Substitutions in a minibinder against a Planctomycetaceae ACT domain-containing protein

The target is an ACT domain-containing protein from Planctomycetaceae, with the sequence MQVDIQRQLSIAIENQPGRLGQVGRLLAGRNIHIRAFSVIDNVEQGMVRLVTDNPTATREALTGAGLPVVEAEVVVLEMTDGVGNLATVGEALAKADINIEYAYASTAERGRPAMLILKTAYPAATRDALAQTQELS

The binder starts as REEREFREDLDEELADIDEYYERNDGSDRGRRLARFLLKEAYDAYRKLSPELRARIEELLRRFQ

This is the structural model for those sequences.
């Protein structure tokens, strides 16, 4: 299991058909791989949170297309076996008194493990707490 | 990110949010989008610097 701090980019998109696909095509056209994403929806707009393999290029592509972005640090946890891992992560962070503000995941791909993305107020402490936990495998 | 880098990033992000709002003629829709992104920025930056937190709070009041 590996745990790292990575850069997340957030954008707002219109709640209309095709808008998420347009973001996907924009990034694909620049050879940027989306490692994980999450959509938070409201009536008119969605917030899209993106973790990619090239956050600098992602930021440039999104801003160049006229999309305001917000960058944040997130903790990315690679999980090799899925059963029980969320409970283990939650218990480790509760023991460290770290609140998870939000989380999202990616599915495993061929040759790549599933990932859990965690937003906390204390990314370094979160990384350290999870790296020290031997129950995560 | 180093402190200088995330300050520069936030400056750019806030300027872009404000510019997007102005392009949408200050509409209710534009105001809600600006607030949506400003709340995301608040969560991202509030623990990094009291100064950056205060800047975002001022803009949130502006876009109520």
């Amino acid at each position: 299991m590996q745990v790292d701090i990575q850069r997340q980019l957030s954008i707002a998109i219109e709640n209309q058909p095709g808008r998420l696909g347009q973001v996907g095509r924009l990034l694909a056209g620049r050879n940027i791989h989306i490692r994980a994403f999450s959509v938070i929806d409201n009536v008119e707009q969605g917030m899209v949170r993106l973790v990619t393999d090239n956050p600098t290029a992602t930021r440039e592509a999104l801003t160049g297309a006229g999309l305001p972005v917000v960058e944040a640090e997130v903790v990315v946890l690679e999980m090799t076996d899925g059963v029980g891992n969320l409970a283990t992560v939650g218990e480790a962070l509760a023991k460290a008194d770290i609140n998870i503000e939000y989380a999202y995941a990616s599915t495993a791909e061929r040759g790549r493990p599933a990932m859990l993305i965690l937003k906390t107020a204390y990314p370094a402490a979160t990384r350290d707490a999870l790296a020290q936990t031997q129950e995560l495998s | 990110r180093e402190e200088r880098e995330f300050r520069e990033d936030l400056d750019e992000e806030l300027a872009d949010i404000d510019e997007y709002y102005e392009r949408n003629d200050g509409s209710d829709r534009g105001r809600r989008l600006a607030r949506f992104l400003l709340k995301e920025a608040y969560d991202a930056y509030r623990k990094l610097s009291p100064e950056l937190r205060a800047r975002i709070e001022e803009l949130l009041r502006r876009f109520q």

All structures here are modeled, and every effect on binding is a prediction drawn from them, not a measurement.

The first step pairs Ile17Arg in the binder's first helix with Arg29Phe in its second, and predicted binding is sharply reduced. Ile17 had grazed the target's Pro68 and Val70, while Arg29 made a backbone hydrogen bond to the target's Gln45. The variant cannot be placed reliably. A charge beside that nonpolar patch may be costly, but neither substitution is isolated, and the starting design remains the current lead.

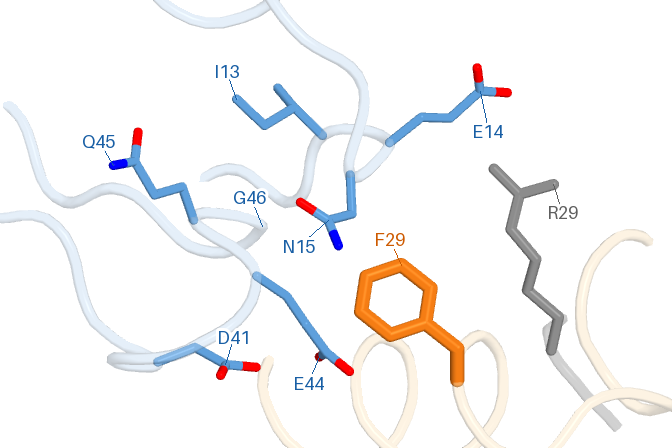
Arg29Phe near the target's Glu14, Glu44 and Gln45, with the old side chain gray, the new one orange and target residues blue. Only one of the repeated predictions is pictured each time, with dashes for its possible hydrogen bonds; a bond that most other predictions lack is treated as absent in the text.

Tyr45Gly, in the second helix, is computed to be highly unfavorable. The tyrosine only brushed the target's Glu71, and glycine makes no lasting contact. Elsewhere, binder Arg1 loses its packing on Glu71 and its backbone hydrogen bond to the target's Glu73, and binder Glu12 loses its salt bridge to the target's Arg59. Such scattered losses suggest that glycine, small and poor at forming helices, loosens the binder's fold.

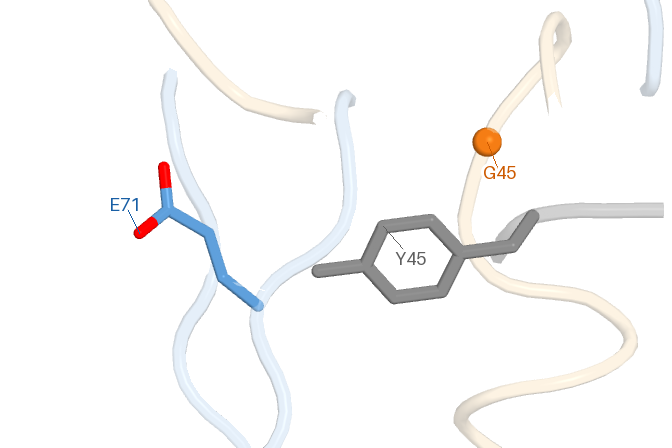
Tyr45Gly beside the target's Glu71.

Phe36Tyr, also in the second helix, leaves predicted binding essentially unchanged. Phenylalanine rested on the target's Met47. Tyrosine keeps that contact, touches the target's Gln45 and Gly46, and hydrogen-bonds to its Asn42. The bond may only repay the cost of taking a hydroxyl out of water, and the lead keeps phenylalanine.

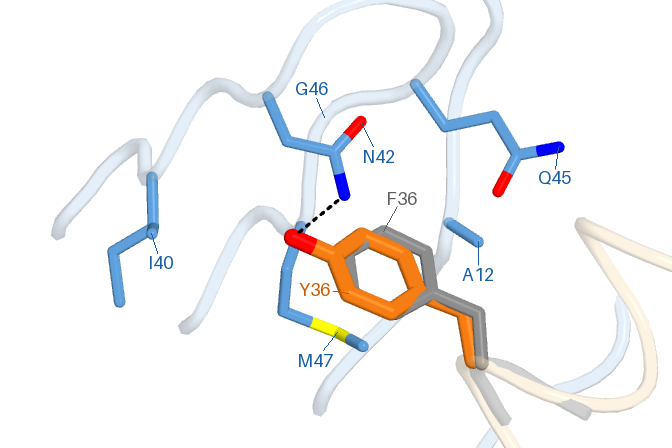
Phe36Tyr among the target's Asn42, Gln45, Gly46 and Met47.

Shortening a first-helix side chain with Glu13Asp is predicted to be very harmful. Glutamate lay against the target's Arg59, Val69 and Val70, forming a salt bridge with Arg59 and a hydrogen bond to the backbone of Glu71. Aspartate retains only the salt bridge and the Val69 contact, and binder Arg1 again loses contacts. Since the charge is the same, reach appears to be what matters.

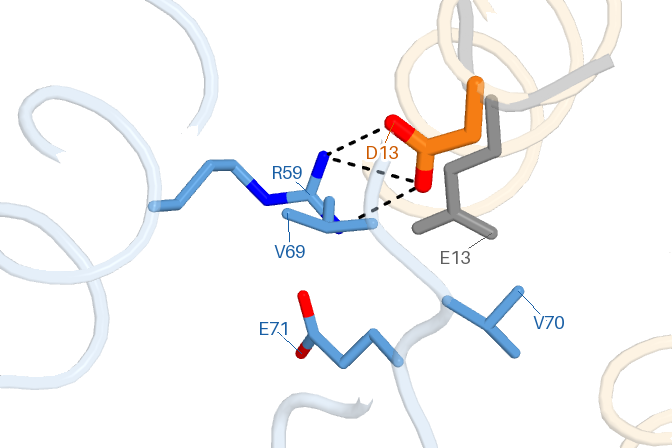
Glu13Asp with the target's Arg59, Val69, Val70 and Glu71.

The next step combines Glu12Ala and Ala41Arg, and it badly underperforms in silico. In the lead, Glu12 pairs with the target's Arg59, and Ala41 sits against the target's Val70. The variant has no dependable bound arrangement. Arginine may be too bulky for the alanine's place, though its effect cannot be separated from the loss of the salt bridge.

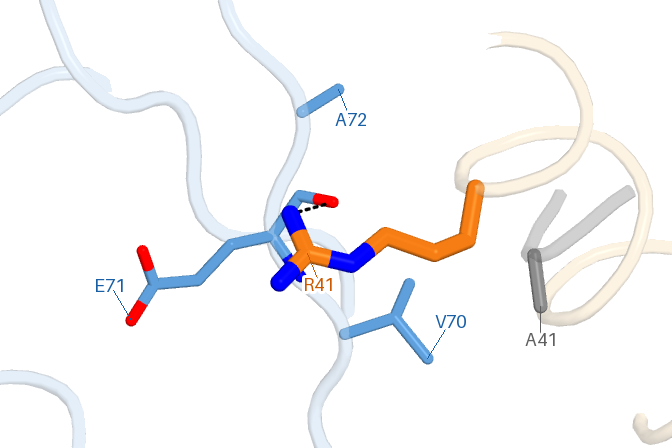
Ala41Arg next to the target's Val70, Glu71 and Ala72.

Arg29Tyr is predicted to be harmless, without displacing the lead. The backbone hydrogen bond to the target's Gln45 gives way to packing on its Glu14, and binder Leu33 loses touch with Gln45. Position 29 thus tolerates a ring, which hints that Ile17Arg was the greater problem in the first step.

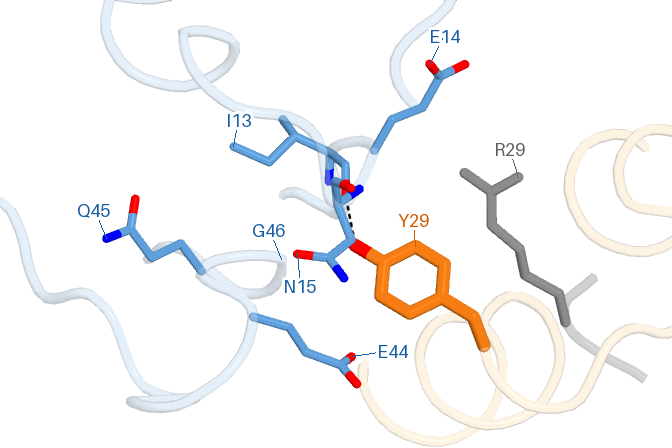
Arg29Tyr near the target's Glu14 and Gln45.

With Lys47His, in the second helix, predicted binding is improved, and this variant becomes the current lead. Lysine lay against the target's Ala121 and Tyr122, whereas histidine touches only Ala121. A compact, mostly neutral ring may suit this spot better than a flexible cation, but the contacts do not explain the gain.

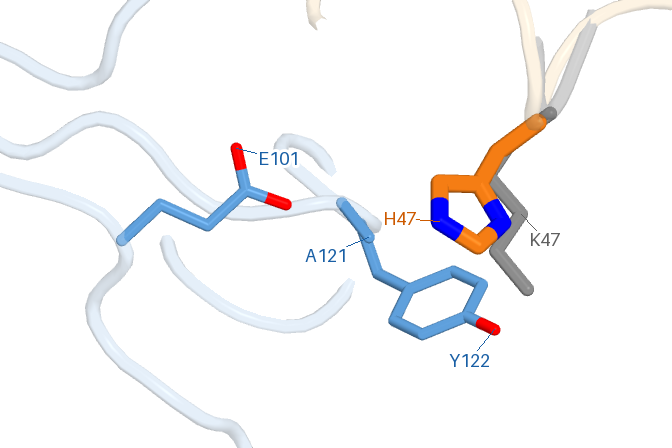
Lys47His beside the target's Ala121 and Tyr122.

Leu37Ile underperforms the new lead in silico. Leucine, in the second helix, packs against the target's Ile11, Ala12 and Pro68. Isoleucine gives up Pro68 and adds the target's Ser10, Met47 and Val70. Meanwhile, in the binder's first helix, Asp16 leaves Pro68, and Asp9 and Glu12 lose bonds to the target's Arg59. Branching close to the backbone may shift how the helices sit, offsetting the added contacts.

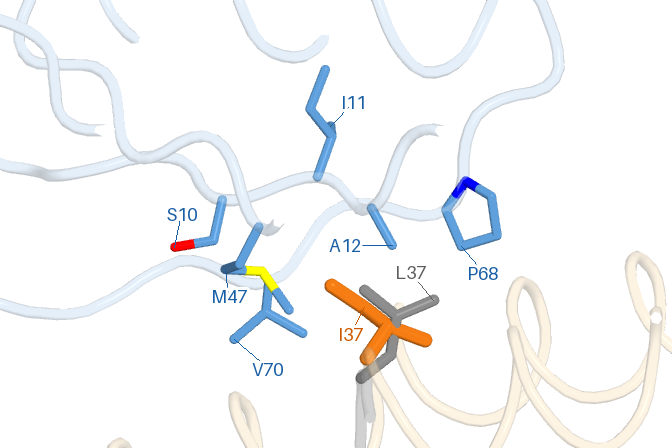
Leu37Ile among the target's Ser10, Ile11, Ala12, Met47, Pro68 and Val70.

Leu37Phe together with Glu40Asp is computed to be strongly unfavorable, and no credible complex emerges. In the lead, Glu40 hydrogen-bonds to the target's Ser10, lies against its Met47 and Val70, and forms a salt bridge with its Arg49. Aspartate may fall short of these partners, or phenylalanine may crowd the leucine's site at Ile11 and Ala12. The step cannot distinguish the two.

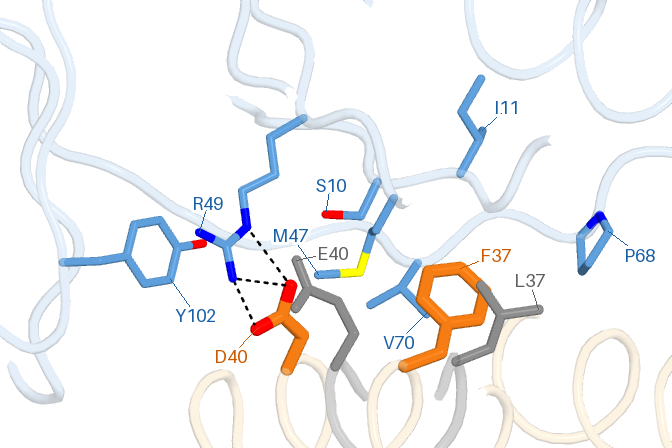
Leu37Phe and Glu40Asp facing the target's Ser10, Ile11, Met47, Arg49 and Val70.

At the binder's N-terminus, Arg1Met greatly reduces predicted binding. Arginine packed and formed a salt bridge with the target's Glu71, and made a backbone hydrogen bond to its Glu73. Methionine merely skims Glu73, and binder Asp9 and Glu12 also lose bonds to the target's Arg59. A positive charge probably anchors this end of the binder to the acidic strand.

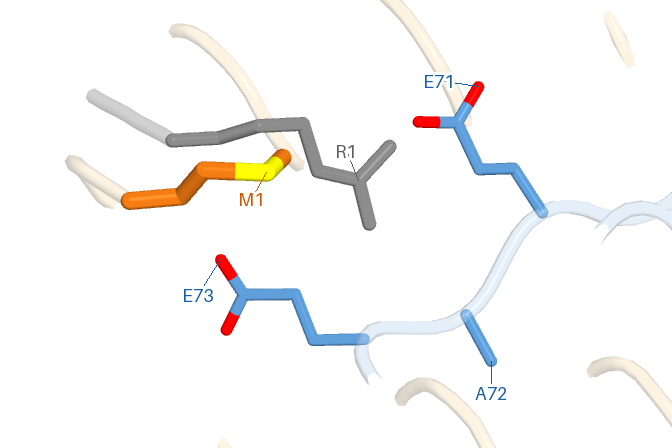
Arg1Met near the target's Glu71, Ala72 and Glu73.

The pair Phe6Trp and Arg32Phe is predicted to be harmful. Phe6, in the first helix, rested on the target's Glu73, but tryptophan finds no stable partner. At position 32, a salt bridge to the target's Glu44 is traded for packing on it and a backbone hydrogen bond to Gln45. Either loss could be responsible.

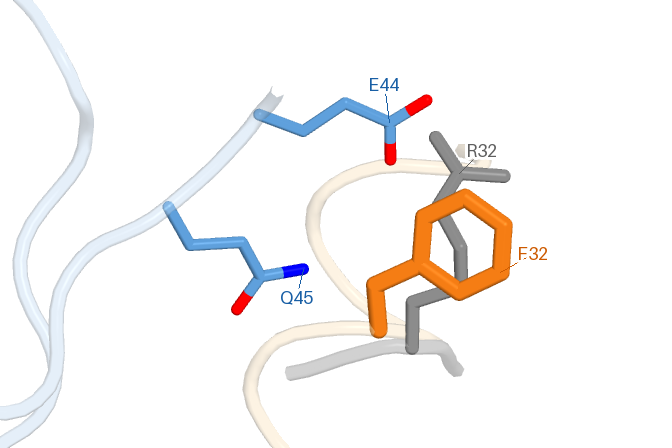
Arg32Phe with the target's Glu44 and Gln45.

Phe6Pro is computed to be unfavorable. Like tryptophan, proline fails to keep the contact with the target's Glu73, and binder Arg1 loses its backbone hydrogen bond to that residue. Both results are consistent with a useful fit between phenylalanine and Glu73, although proline may also distort the helix.

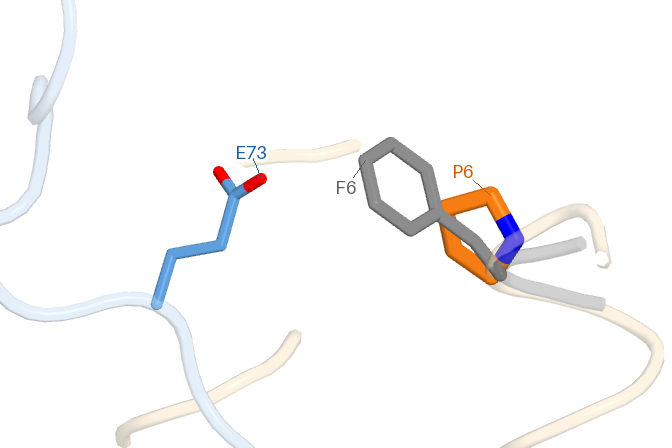
Phe6Pro beside the target's Glu73.

Combining Phe36Tyr with Arg46Gln leaves predicted binding about the same, so neither is kept. Tyrosine again hydrogen-bonds to the target's Asn42 and stays on Met47. Arg46 had only a marginal contact with the target's Glu101 in this lead, and glutamine has no persistent one, so that charge pair seems to contribute little.

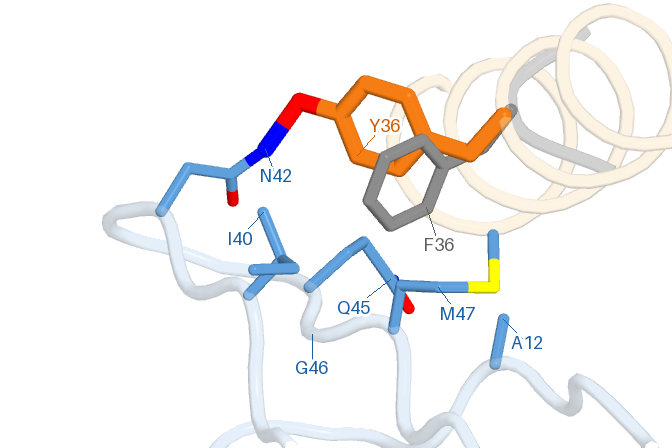
Phe36Tyr with the target's Asn42, Gln45 and Met47.

Asp9Gln with Asp43Leu outperforms the lead in silico, and both are carried forward. Asp9 bonded to the target's Arg59 but lay near the like charge of its Glu71. Neutral glutamine leaves Arg59 and packs on Glu71. Leu43 preserves the backbone hydrogen bond to the target's Lys119 and adds packing on its Tyr102. Binder Arg1 exchanges its backbone hydrogen bond to Glu73 for a salt bridge, while Glu12 loses its bridge to Arg59. Less repulsion and a new hydrophobic contact are both plausible causes, and neither substitution can be credited alone.

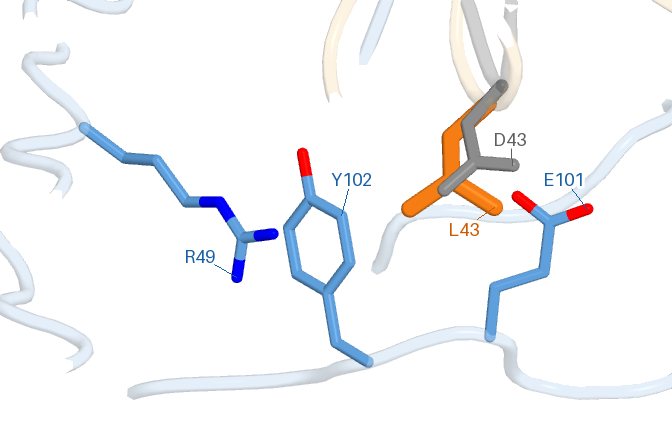
Asp43Leu near the target's Arg49, Glu101 and Tyr102.

On this new lead, Phe36Tyr is computed to be neutral and is not adopted. Tyrosine now hydrogen-bonds to the backbone of the target's Ile40 and gives up phenylalanine's contact with Asn42. Both rings cover Gln45, Gly46 and Met47, which suggests that the ring matters more than the hydroxyl.

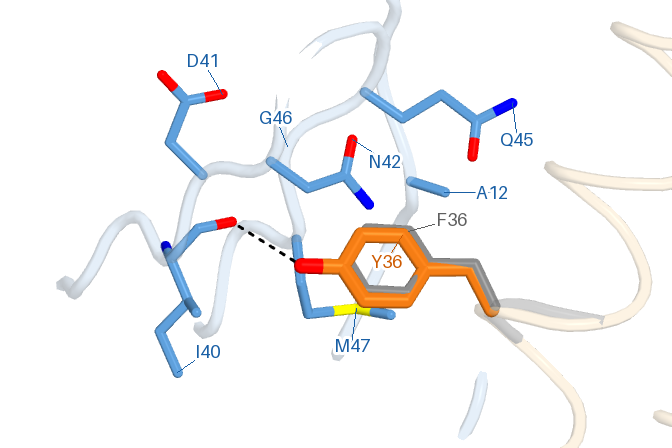
Phe36Tyr among the target's Ile40, Asn42, Gln45, Gly46 and Met47.

Predicted binding is also about unchanged when Glu8Ala accompanies Phe36Tyr, and the lead stands. Neither glutamate nor alanine at position 8 in the first helix holds a contact with the target, and tyrosine repeats its bond to the backbone of Ile40.

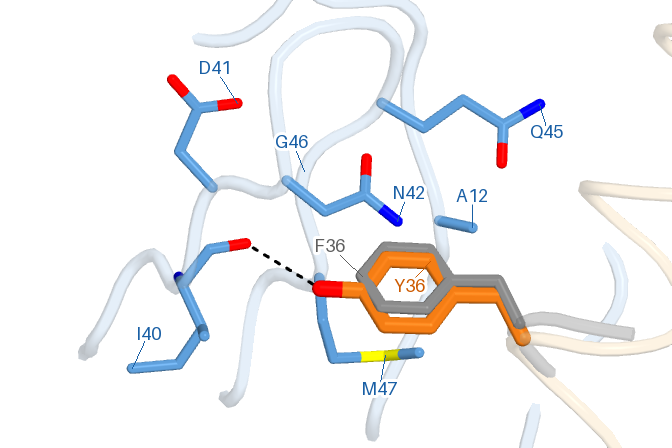
Phe36Tyr near the target's Ile40, Gln45 and Met47.

The best design overall carries Asp9Gln, Asp43Leu and Lys47His. It far outperforms the starting design in silico, and its interface is modeled with confidence. Its sequence is REEREFREQLDEELADIDEYYERNDGSDRGRRLARFLLKEAYLAYRHLSPELRARIEELLRRFQ

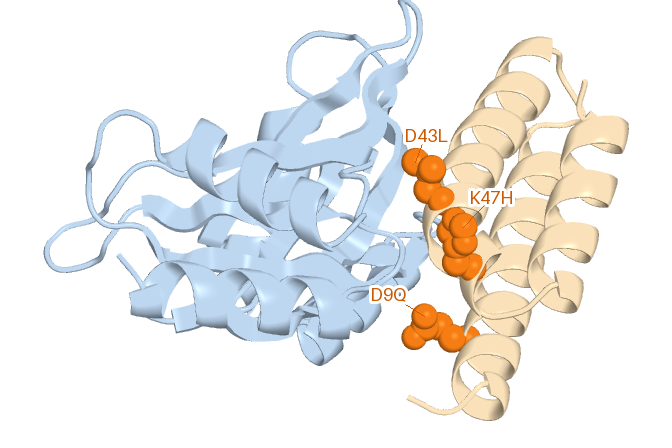
The final complex, with the target pale blue, the binder pale orange and the side chains that differ from the start as orange spheres.

For this target, the predictions favor a binder that keeps arginine at position 1 against the target's Glu71 and Glu73, phenylalanine at 6 on Glu73, and a glutamate at 13 long enough to reach both Arg59 and the Glu71 backbone. In the second helix they favor leucine at 37 on the target's Ile11, Ala12 and Pro68, while either phenylalanine or tyrosine serves at 36 over Met47. Glutamate at 40, facing the target's Ser10 and Arg49, and alanine at 41, on its Val70, appear worth keeping, although they were changed only in pairs. Histidine is preferred to lysine at 47, and glutamine at 9 with leucine at 43 is preferred to aspartate at both. Positions 8, 29 and 46 appear tolerant. The predictions argue against losing the charge at 1, shortening 13, or placing proline at 6, isoleucine at 37 or glycine at 45, and, less certainly, against arginine at 17 or 41 beside the target's Val70.